# Side-chain swaps in a minibinder against ubiquitin-like protein 5

The target was ubiquitin-like protein 5: MPLTSPQASRMIEVVCNDRLGKKVRVKCNTEDTIGDLKKLIAAQTGTRWDKIVLKKWYTIFKDHVSLGDYEIHDGMNLELYYQ

Starting binder: SGEEAARSKRRRPVLMGVIRENLDYLQRLKREAREAGGEERARLEMDIRNLIRELRMKLREFEKRPLDEEDRRQLREARERLARLIAQ

Here is the predicted structure of the unmutated complex.
Amino acid sequence: MPLTSPQASRMIEVVCNDRLGKKVRVKCNTEDTIGDLKKLIAAQTGTRWDKIVLKKWYTIFKDHVSLGDYEIHDGMNLELYYQ
Amino acid sequence: SGEEAARSKRRRPVLMGVIRENLDYLQRLKREAREAGGEERARLEMDIRNLIRELRMKLREFEKRPLDEEDRRQLREARERLARLIAQ
């Protein structure tokens, strides 16, 4: 039985696009923080999580905030940069 | 529900934080556009227009939420700041 509501904890997939147009597709949970997401990306790409910057348009996402609190939804495209 | 209200209350400061950061970025873009010329300036002006549109949308969406007095104060301050930045 799922324990989540449509606006609570649930599994989603985000699509992180780098500057070269390469996509990193990550299955994650809305309760994950941006920092948790960076660690998942880092594992898939062989990079350090603390060198990753995630953005959407003009918003730079902060590590301690959950995906759900930023209202990031299933299928959302995020911009991936390395610092 | 109670959970939805708690999530909304938690999220409003996060969303206002996003708005303030976007305002900071708008301020920087306008400064850079003043000093740029040619195609660089044209690109910056396009980014400025897009960011203003995004800020207006975010402010409208924020206003639709149940707001306490602090939220309303922050909303007024953000709108005033946006108006000043547009006028510069």
């Amino acid at each position: 039985m799922p324990l989540t509501s449509p606006q609570a904890s649930r599994m989603i997939e985000v699509v992180c696009n780098d500057r070269l147009g390469k996509k990193v597709r990550v299955k994650c949970n809305t309760e994950d923080t941006i920092g948790d997401l960076k660690k998942l990306i880092a594992a898939q790409t062989g990079t350090r999580w603390d060198k990753i910057v995630l953005k959407k348009w003009y918003t730079i996402f902060k590590d301690h905030v959950s995906l759900g609190d930023y209202e990031i939804h299933d299928g959302m495209n995020l911009e991936l940069y390395y610092q | 529900s109670g959970e939805e209200a708690a999530r909304s209350k938690r999220r409003r400061p996060v969303l206002m934080g996003v708005i303030r950061e976007n305002l900071d970025y708008l301020q920087r873009l306008k400064r850079e556009a003043r000093e740029a010329g040619g195609e660089e300036r044209a690109r910056l002006e396009m980014d400025i227009r897009n960011l203003i549109r995004e800020l207006r949308m975010k402010l409208r969406e924020f206003e639709k939420r149940p707001l306490d007095e602090e939220d309303r104060r922050q909303l007024r301050e953000a709108r005033e700041r946006l108006a000043r930045l547009i006028a510069q």

All structures and binding outcomes described here were computed predictions, and none was measured in an experiment.

## Variant 1

Swapping in Arg10Asn, Leu51Trp and Arg65Asn within the binder's contact region was predicted to strongly disfavor binding. In the starting design, binder Arg10 and Arg65 formed salt bridges with target Asp69 and Glu71, respectively, and binder Leu51 rested against target Tyr58. The variant could not be placed reliably on the target. Lost charge pairing or crowding by tryptophan may have been responsible. The starting design remained the parent sequence.

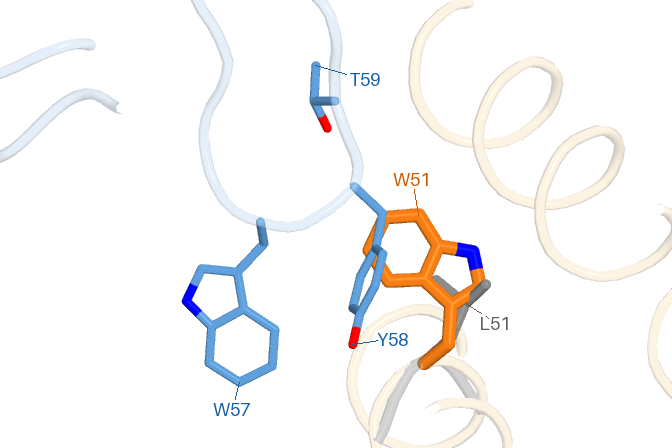
Leu51Trp is overlaid on the parent's pose, with the old side chain gray, the new one orange, and target Trp57, Tyr58 and Thr59 blue. Each close-up shows one of several predicted models, with close polar atoms joined by dashes; some don't hold up in repeat predictions, and the text doesn't count them.

## Variant 2

Asn22Leu with Lys64Gly was predicted to be highly detrimental to binding relative to the parent sequence. Binder Asn22, in the first helix, had hydrogen-bonded to target Thr59 and the backbone of target Tyr58, while binder Lys64 had no stable contact. No dependable bound structure emerged. Leucine's side chain cannot form those bonds, and glycine can loosen a helix, but neither swap was isolated, and any cost may have depended on neighboring residues. The variant was dropped.

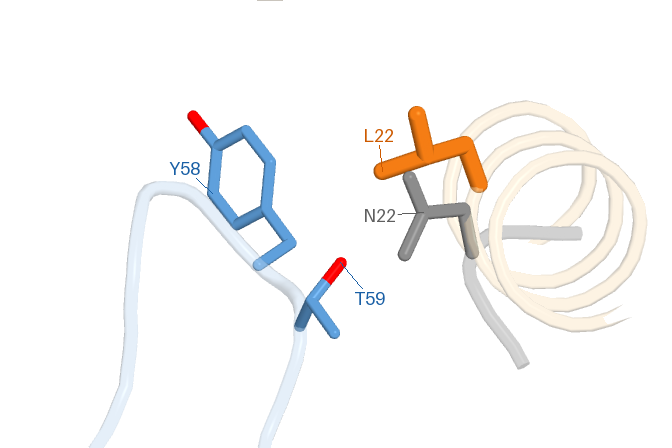
Asn22Leu is shown beside target Tyr58 and Thr59.

## Variant 3

The computed effect of Glu4Ser, Arg10Trp and Arg11Glu on binding, judged against the parent sequence, was a large reduction. Both arginines, in the binder's first helix, had paired with target Asp69, and Arg11 had also hydrogen-bonded to the backbone of target Gly68. Binder Glu4 had no lasting contact. The variant's placement was uncertain, plausibly because it removed positive charges and brought a negative one toward an acidic patch. The parent sequence was kept.

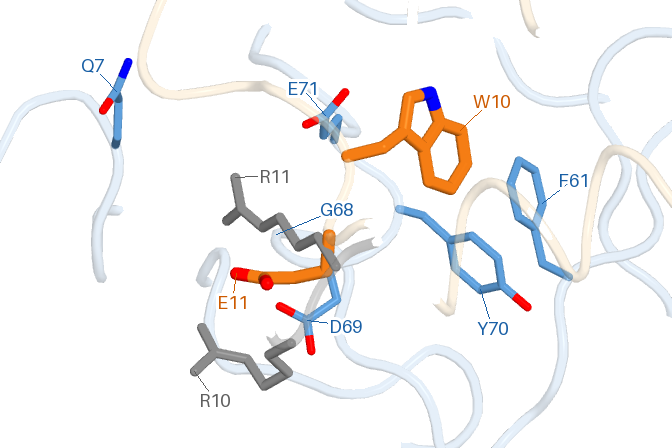
Arg11Glu and Arg10Trp are overlaid on the parent's pose near target Gly68, Asp69, Tyr70 and Glu71.

## Variant 4

With Glu21Asp, Glu40Arg and Arg79Glu, the binder ranked above the parent sequence in predicted binding. Binder Asp21 kept the salt bridge that glutamate had made with target Lys62, while binder positions 40 and 79 had no consistent contact before or after. A shorter acid may hold the same charge pair with less loss of flexibility, but the contacts did not explain the gain. All three swaps entered the parent sequence.

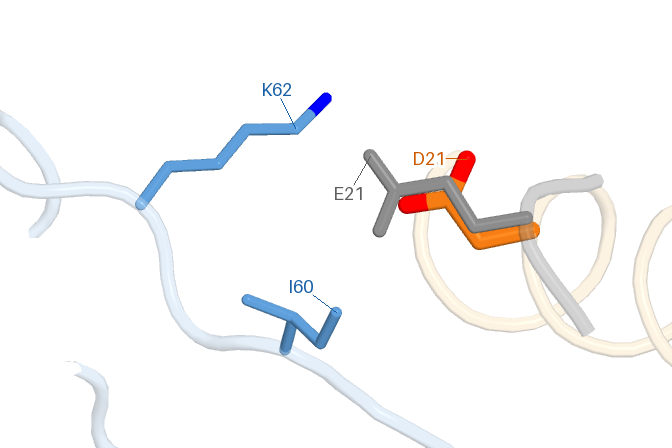
Glu21Asp is shown beside target Ile60 and Lys62.

## Variant 5

For Val14Tyr, Val18Tyr and Arg65Tyr, the prediction was greatly weakened binding relative to the parent sequence. Binder Val14 had nestled against target Val65 and Tyr70, and binder Val18 against target Thr59 and Tyr70. The variant had no trustworthy bound arrangement. Aromatic rings may have been too large for these first-helix sites, and tyrosine at binder position 65 could not preserve the salt bridge to target Glu71. None of the swaps was kept.

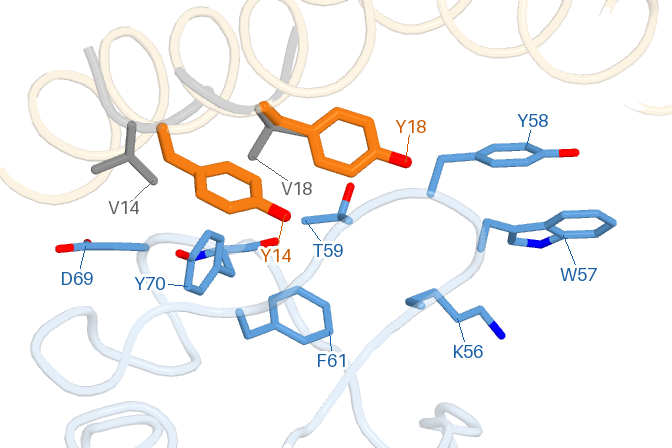
Val14Tyr and Val18Tyr are overlaid on the parent's pose near target Thr59, Phe61, Asp69 and Tyr70.

## Variant 6

When Arg10His and Asn50Ile were made, binding was expected to be severely compromised compared with the parent sequence. Binder Arg10 had formed a salt bridge with target Asp69, whereas binder Asn50, in the second helix, had only grazed target Tyr58. The new complex was too uncertain to interpret. Histidine, shorter than arginine and mostly uncharged, was probably a poorer partner for aspartate, although isoleucine may also have contributed. The parent sequence stood.

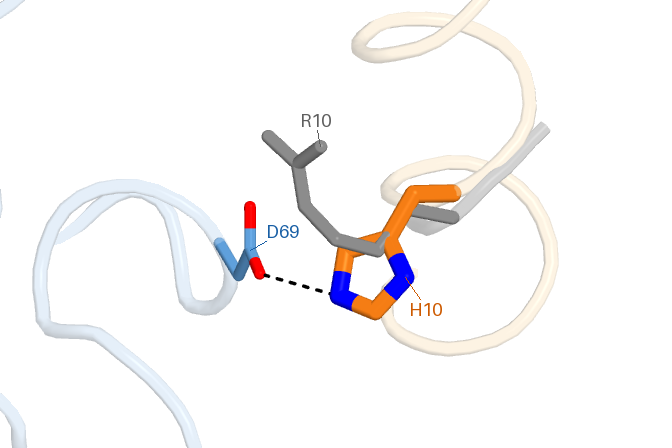
Arg10His is shown beside target Asp69.

## Variant 7

Arg11Leu, Leu15Lys and Asp47Phe, in and around the binding region, strongly disfavored predicted binding relative to the parent sequence. Binder Arg11 had engaged target Gly68 and Asp69, binder Leu15 had lain against target Glu71, and binder Asp47 had brushed target Tyr58. The variant found no reliable position. Losing the arginine's salt bridge and hydrogen bond was a plausible cause, though inseparable from the other changes. All three were discarded.

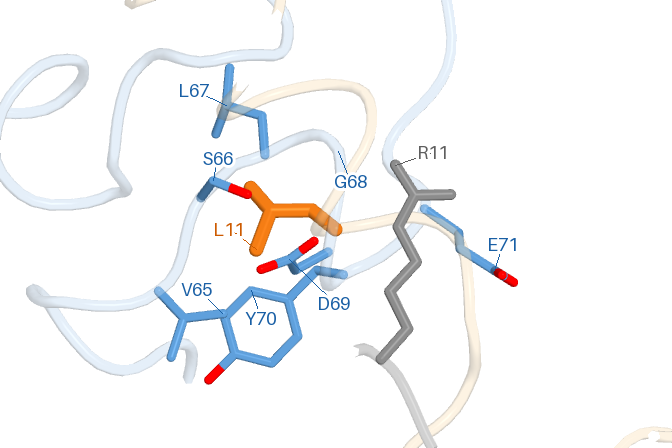
Arg11Leu is overlaid on the parent's pose near target Gly68, Asp69 and Glu71.

## Variant 8

Relative to the parent sequence, Val18Ala, Asn50Ile and Arg65Leu were modelled as very harmful to binding. No clear binding geometry was obtained. Alanine would offer less surface where binder Val18 had met target Thr59 and Tyr70, and leucine in the binder's loop could not replace the charge pairing of Arg65 with target Glu71. Either loss, or isoleucine near target Tyr58, may have mattered. The parent sequence was unchanged.

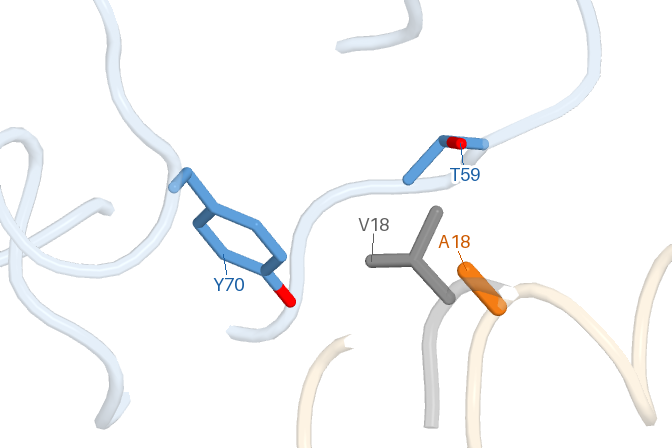
Val18Ala is shown beside target Thr59 and Tyr70.

## Variant 9

The effect of Leu15Arg and Asp21Tyr was a large fall in predicted binding against the parent sequence. Binder Leu15 had contacted target Glu71, and binder Asp21 had paired with target Lys62. Although arginine might seem a good match for glutamate, the variant could not be positioned with confidence. Removing the acid opposite the lysine, or adding bulk along the first helix, could have outweighed any attraction. Neither swap was retained.

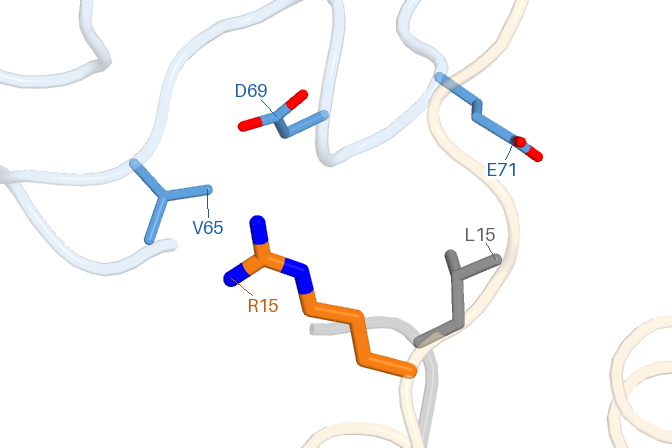
Leu15Arg is overlaid on the parent's pose near target Val65, Asp69 and Glu71.

## Variant 10

With Arg11Leu, Val14Met and Leu51Phe, the design ranked far below the parent sequence as a predicted binder. Its contacts could not be read reliably. Leucine lacked the groups through which binder Arg11 had bonded to target Gly68 and Asp69. Larger side chains may also have fitted poorly where binder Val14 had met target Val65 and Tyr70, and where binder Leu51 had met target Tyr58. The parent sequence was kept.

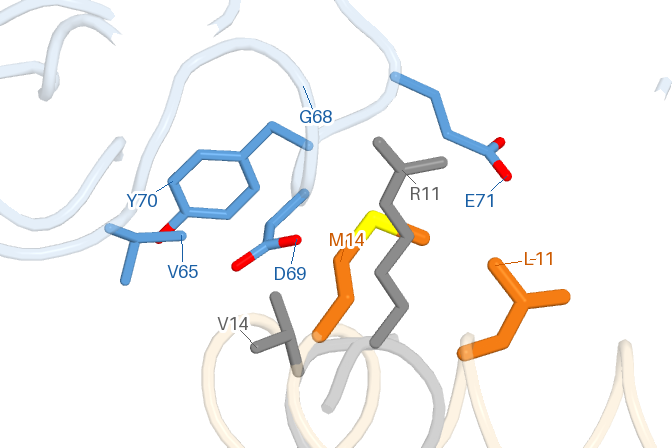
Val14Met and Arg11Leu are shown near target Val65, Gly68, Asp69 and Tyr70.

## Variant 11

For Tyr25Met and Lys64Gly, the prediction was improved binding relative to the parent sequence. Binder Tyr25 had leaned on target Tyr58, but Met25 made no persistent contact, and binder position 64, at the end of the second helix, had none before or after. Elsewhere, binder Arg11 gained a salt bridge with target Glu71. This suggested a small shift in how the binder sat, which could not be assigned to either swap. Both were carried forward.

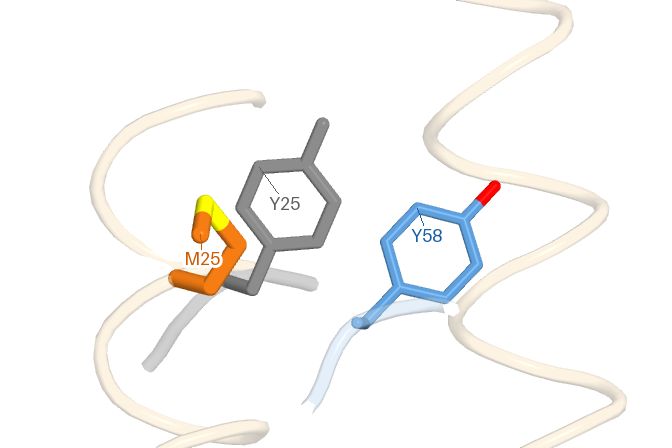
Tyr25Met is shown beside target Tyr58.

## Variant 12

Once Leu15Ala, Asn50Phe and Glu54Asp were introduced, modelled binding was badly compromised relative to the parent sequence. In that parent, binder Leu15 only skimmed target Asp69 and Glu71, binder Asn50 sat against target Tyr58, and binder Glu54 had no regular partner. The variant gave no credible bound structure. Phenylalanine may have crowded the target tyrosine, but the contacts left the cause open. The swaps were set aside.

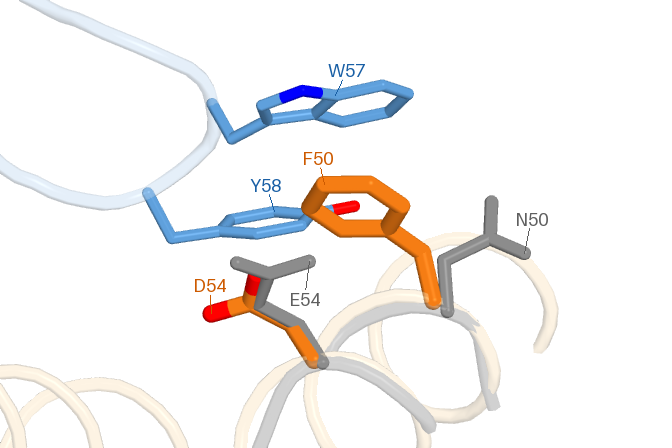
Asn50Phe and Glu54Asp are overlaid on the parent's pose near target Trp57 and Tyr58.

## Variant 13

Placing Leu15Tyr, Val18His and Asn50Val within the binding region was computed to strongly disfavor binding compared with the parent sequence. Binder Val18 had fitted against target Thr59 and Tyr70, binder Asn50 had contacted target Tyr58, and binder Leu15 had been peripheral. The variant's orientation was unresolved. Histidine may have been too bulky at position 18, as suspected for tyrosine, although neither was tried alone. The parent sequence stayed.

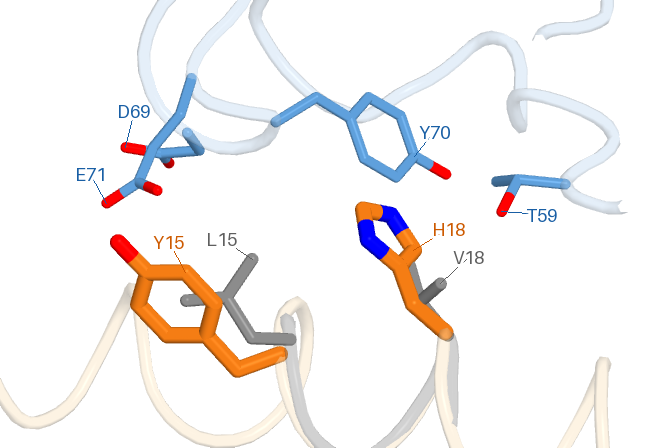
Val18His and Leu15Tyr are overlaid on the parent's pose near target Thr59, Asp69, Tyr70 and Glu71.

## Variant 14

Asp21Pro, Asn22Arg and Glu54Arg were expected to be very detrimental to binding relative to the parent sequence. Binder Asp21 had paired with target Lys62, binder Asn22 had by now only light contact with target Tyr58 and Thr59, and binder Glu54 had no stable contact. No reliable complex was predicted. Proline removed the acid and may have distorted the first helix, while the arginines added bulk and positive charge. None was adopted.

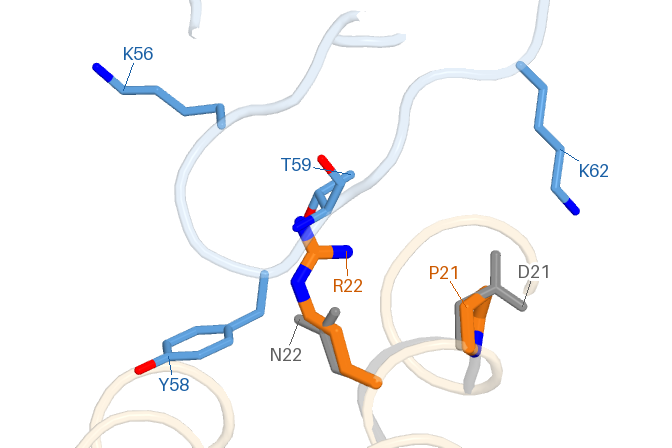
Asn22Arg and Asp21Pro are overlaid on the parent's pose near target Lys56, Tyr58, Thr59 and Lys62.

## Variant 15

The predicted effect of Arg10Asn and Asp21Gln on binding, judged against the parent sequence, was a reduction. Binder Asn10 no longer held target Asp69. Binder Gln21 gave up the salt bridge to target Lys62, instead touching target Thr59 and Ile60 and hydrogen-bonding to the latter's backbone. Packing was also lost between binder Arg11 and target Gly68, and between binder Asn50 and target Tyr58. The new neutral contacts apparently did not compensate, and the parent sequence was retained.

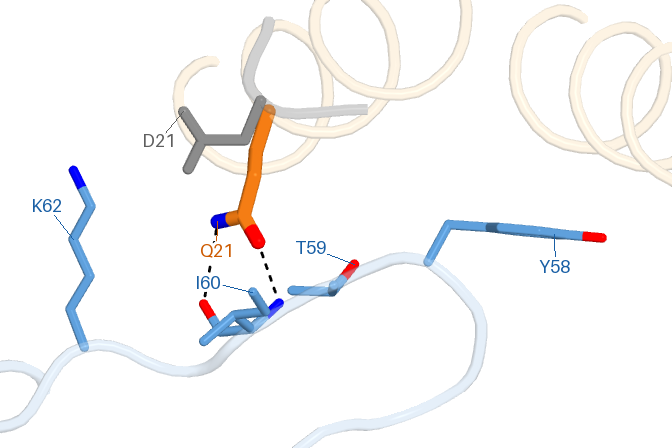
Asp21Gln is shown near target Tyr58, Thr59, Ile60 and Lys62.

## Variant 16

With Val18Thr and Asn22Leu, the binder was predicted to rank above the parent sequence. Binder Thr18, similar in size to valine, kept contact with target Thr59 but not Tyr70. Binder Leu22 settled against target Tyr58, which asparagine had only brushed. Binder Met25 and Asp47 also closed onto that tyrosine, with Asp47 adding a hydrogen bond, so fuller enclosure of the ring may explain the gain. Both swaps were carried forward.

Leu22 and Gly64 had fared very poorly together in variant 2. Their presence here suggested that their effect depended on the rest of the binder.

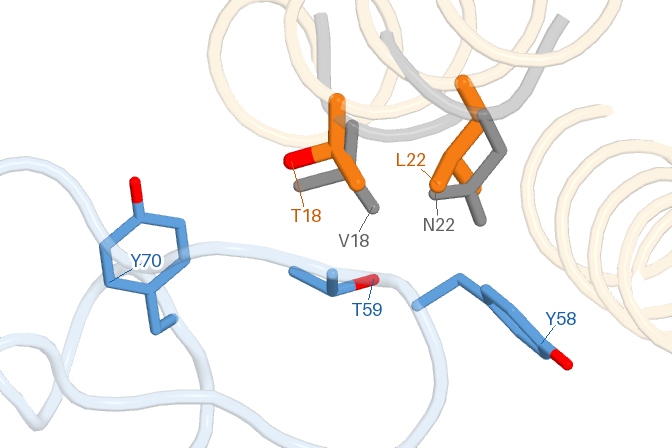
Val18Thr and Asn22Leu are shown near target Tyr58, Thr59 and Tyr70.

## Variant 17

For Pro13Arg, Arg20Gln and Arg53Met, computed binding was improved relative to the parent sequence. Binder Met53, in the second helix, lay against target Trp57, whereas arginine had made no lasting contact. Binder positions 13 and 20 had no consistent contact before or after. Flexible, nonpolar methionine suits an indole ring, and removing proline may have steadied the first helix, so the credit could not be assigned. All three swaps were kept.

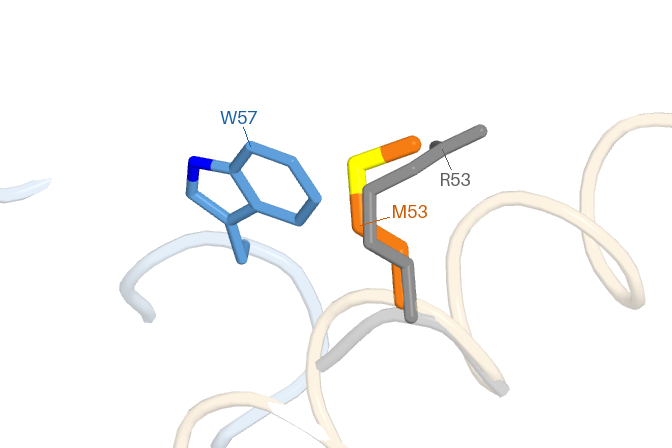
Arg53Met is shown beside target Trp57.

## What the target wants from a binder

Variant 17 was the best design overall, with a confidently modelled interface and predicted binding far better than at the start.

Final sequence: SGEEAARSKRRRRVLMGTIQDLLDMLQRLKREAREAGGERRARLEMDIRNLIMELRMKLREFEGRPLDEEDRRQLREAEERLARLIAQ

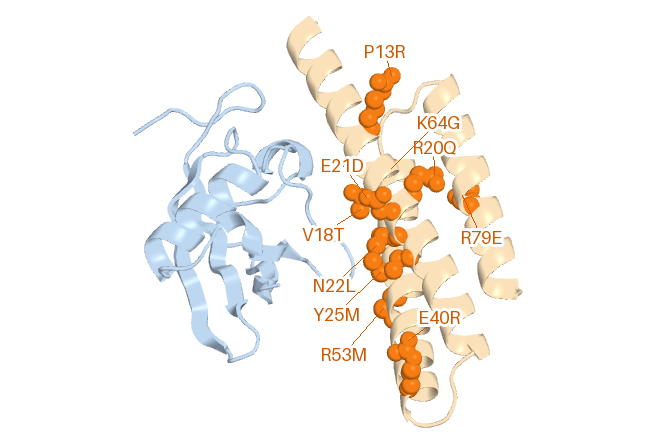
The final complex is shown with the target pale blue, the binder pale orange, and side chains that differ from the start as orange spheres.

The predictions favored complementary charges: binder Arg10 and Arg11 against target Asp69, binder Arg65 against target Glu71, and binder Asp21 against target Lys62. Binder Arg11 also hydrogen-bonded to the backbone of target Gly68. Binder Glu61 remained close to target Glu71, a possible repulsion that no swap tested.

Along the first helix, they favored compact, branched side chains, with binder Val14 against target Val65, Asp69 and Tyr70, and binder Thr18 against target Thr59. Around target Tyr58, they favored nonpolar binder Leu22, Met25 and Leu51 alongside polar Asp47, Asn50 and Glu54. Binder Glu54 also hydrogen-bonded to target Thr59 and the backbone of target Tyr58, and joined binder Met53 against target Trp57.

The predictions disfavored variants that removed the salt-bridging charges, enlarged binder positions 14 or 18, replaced binder Leu15, or brought new aromatic rings toward target Tyr58. Because every variant combined swaps, these preferences were inferred from patterns across the designs, and no single swap was tested alone.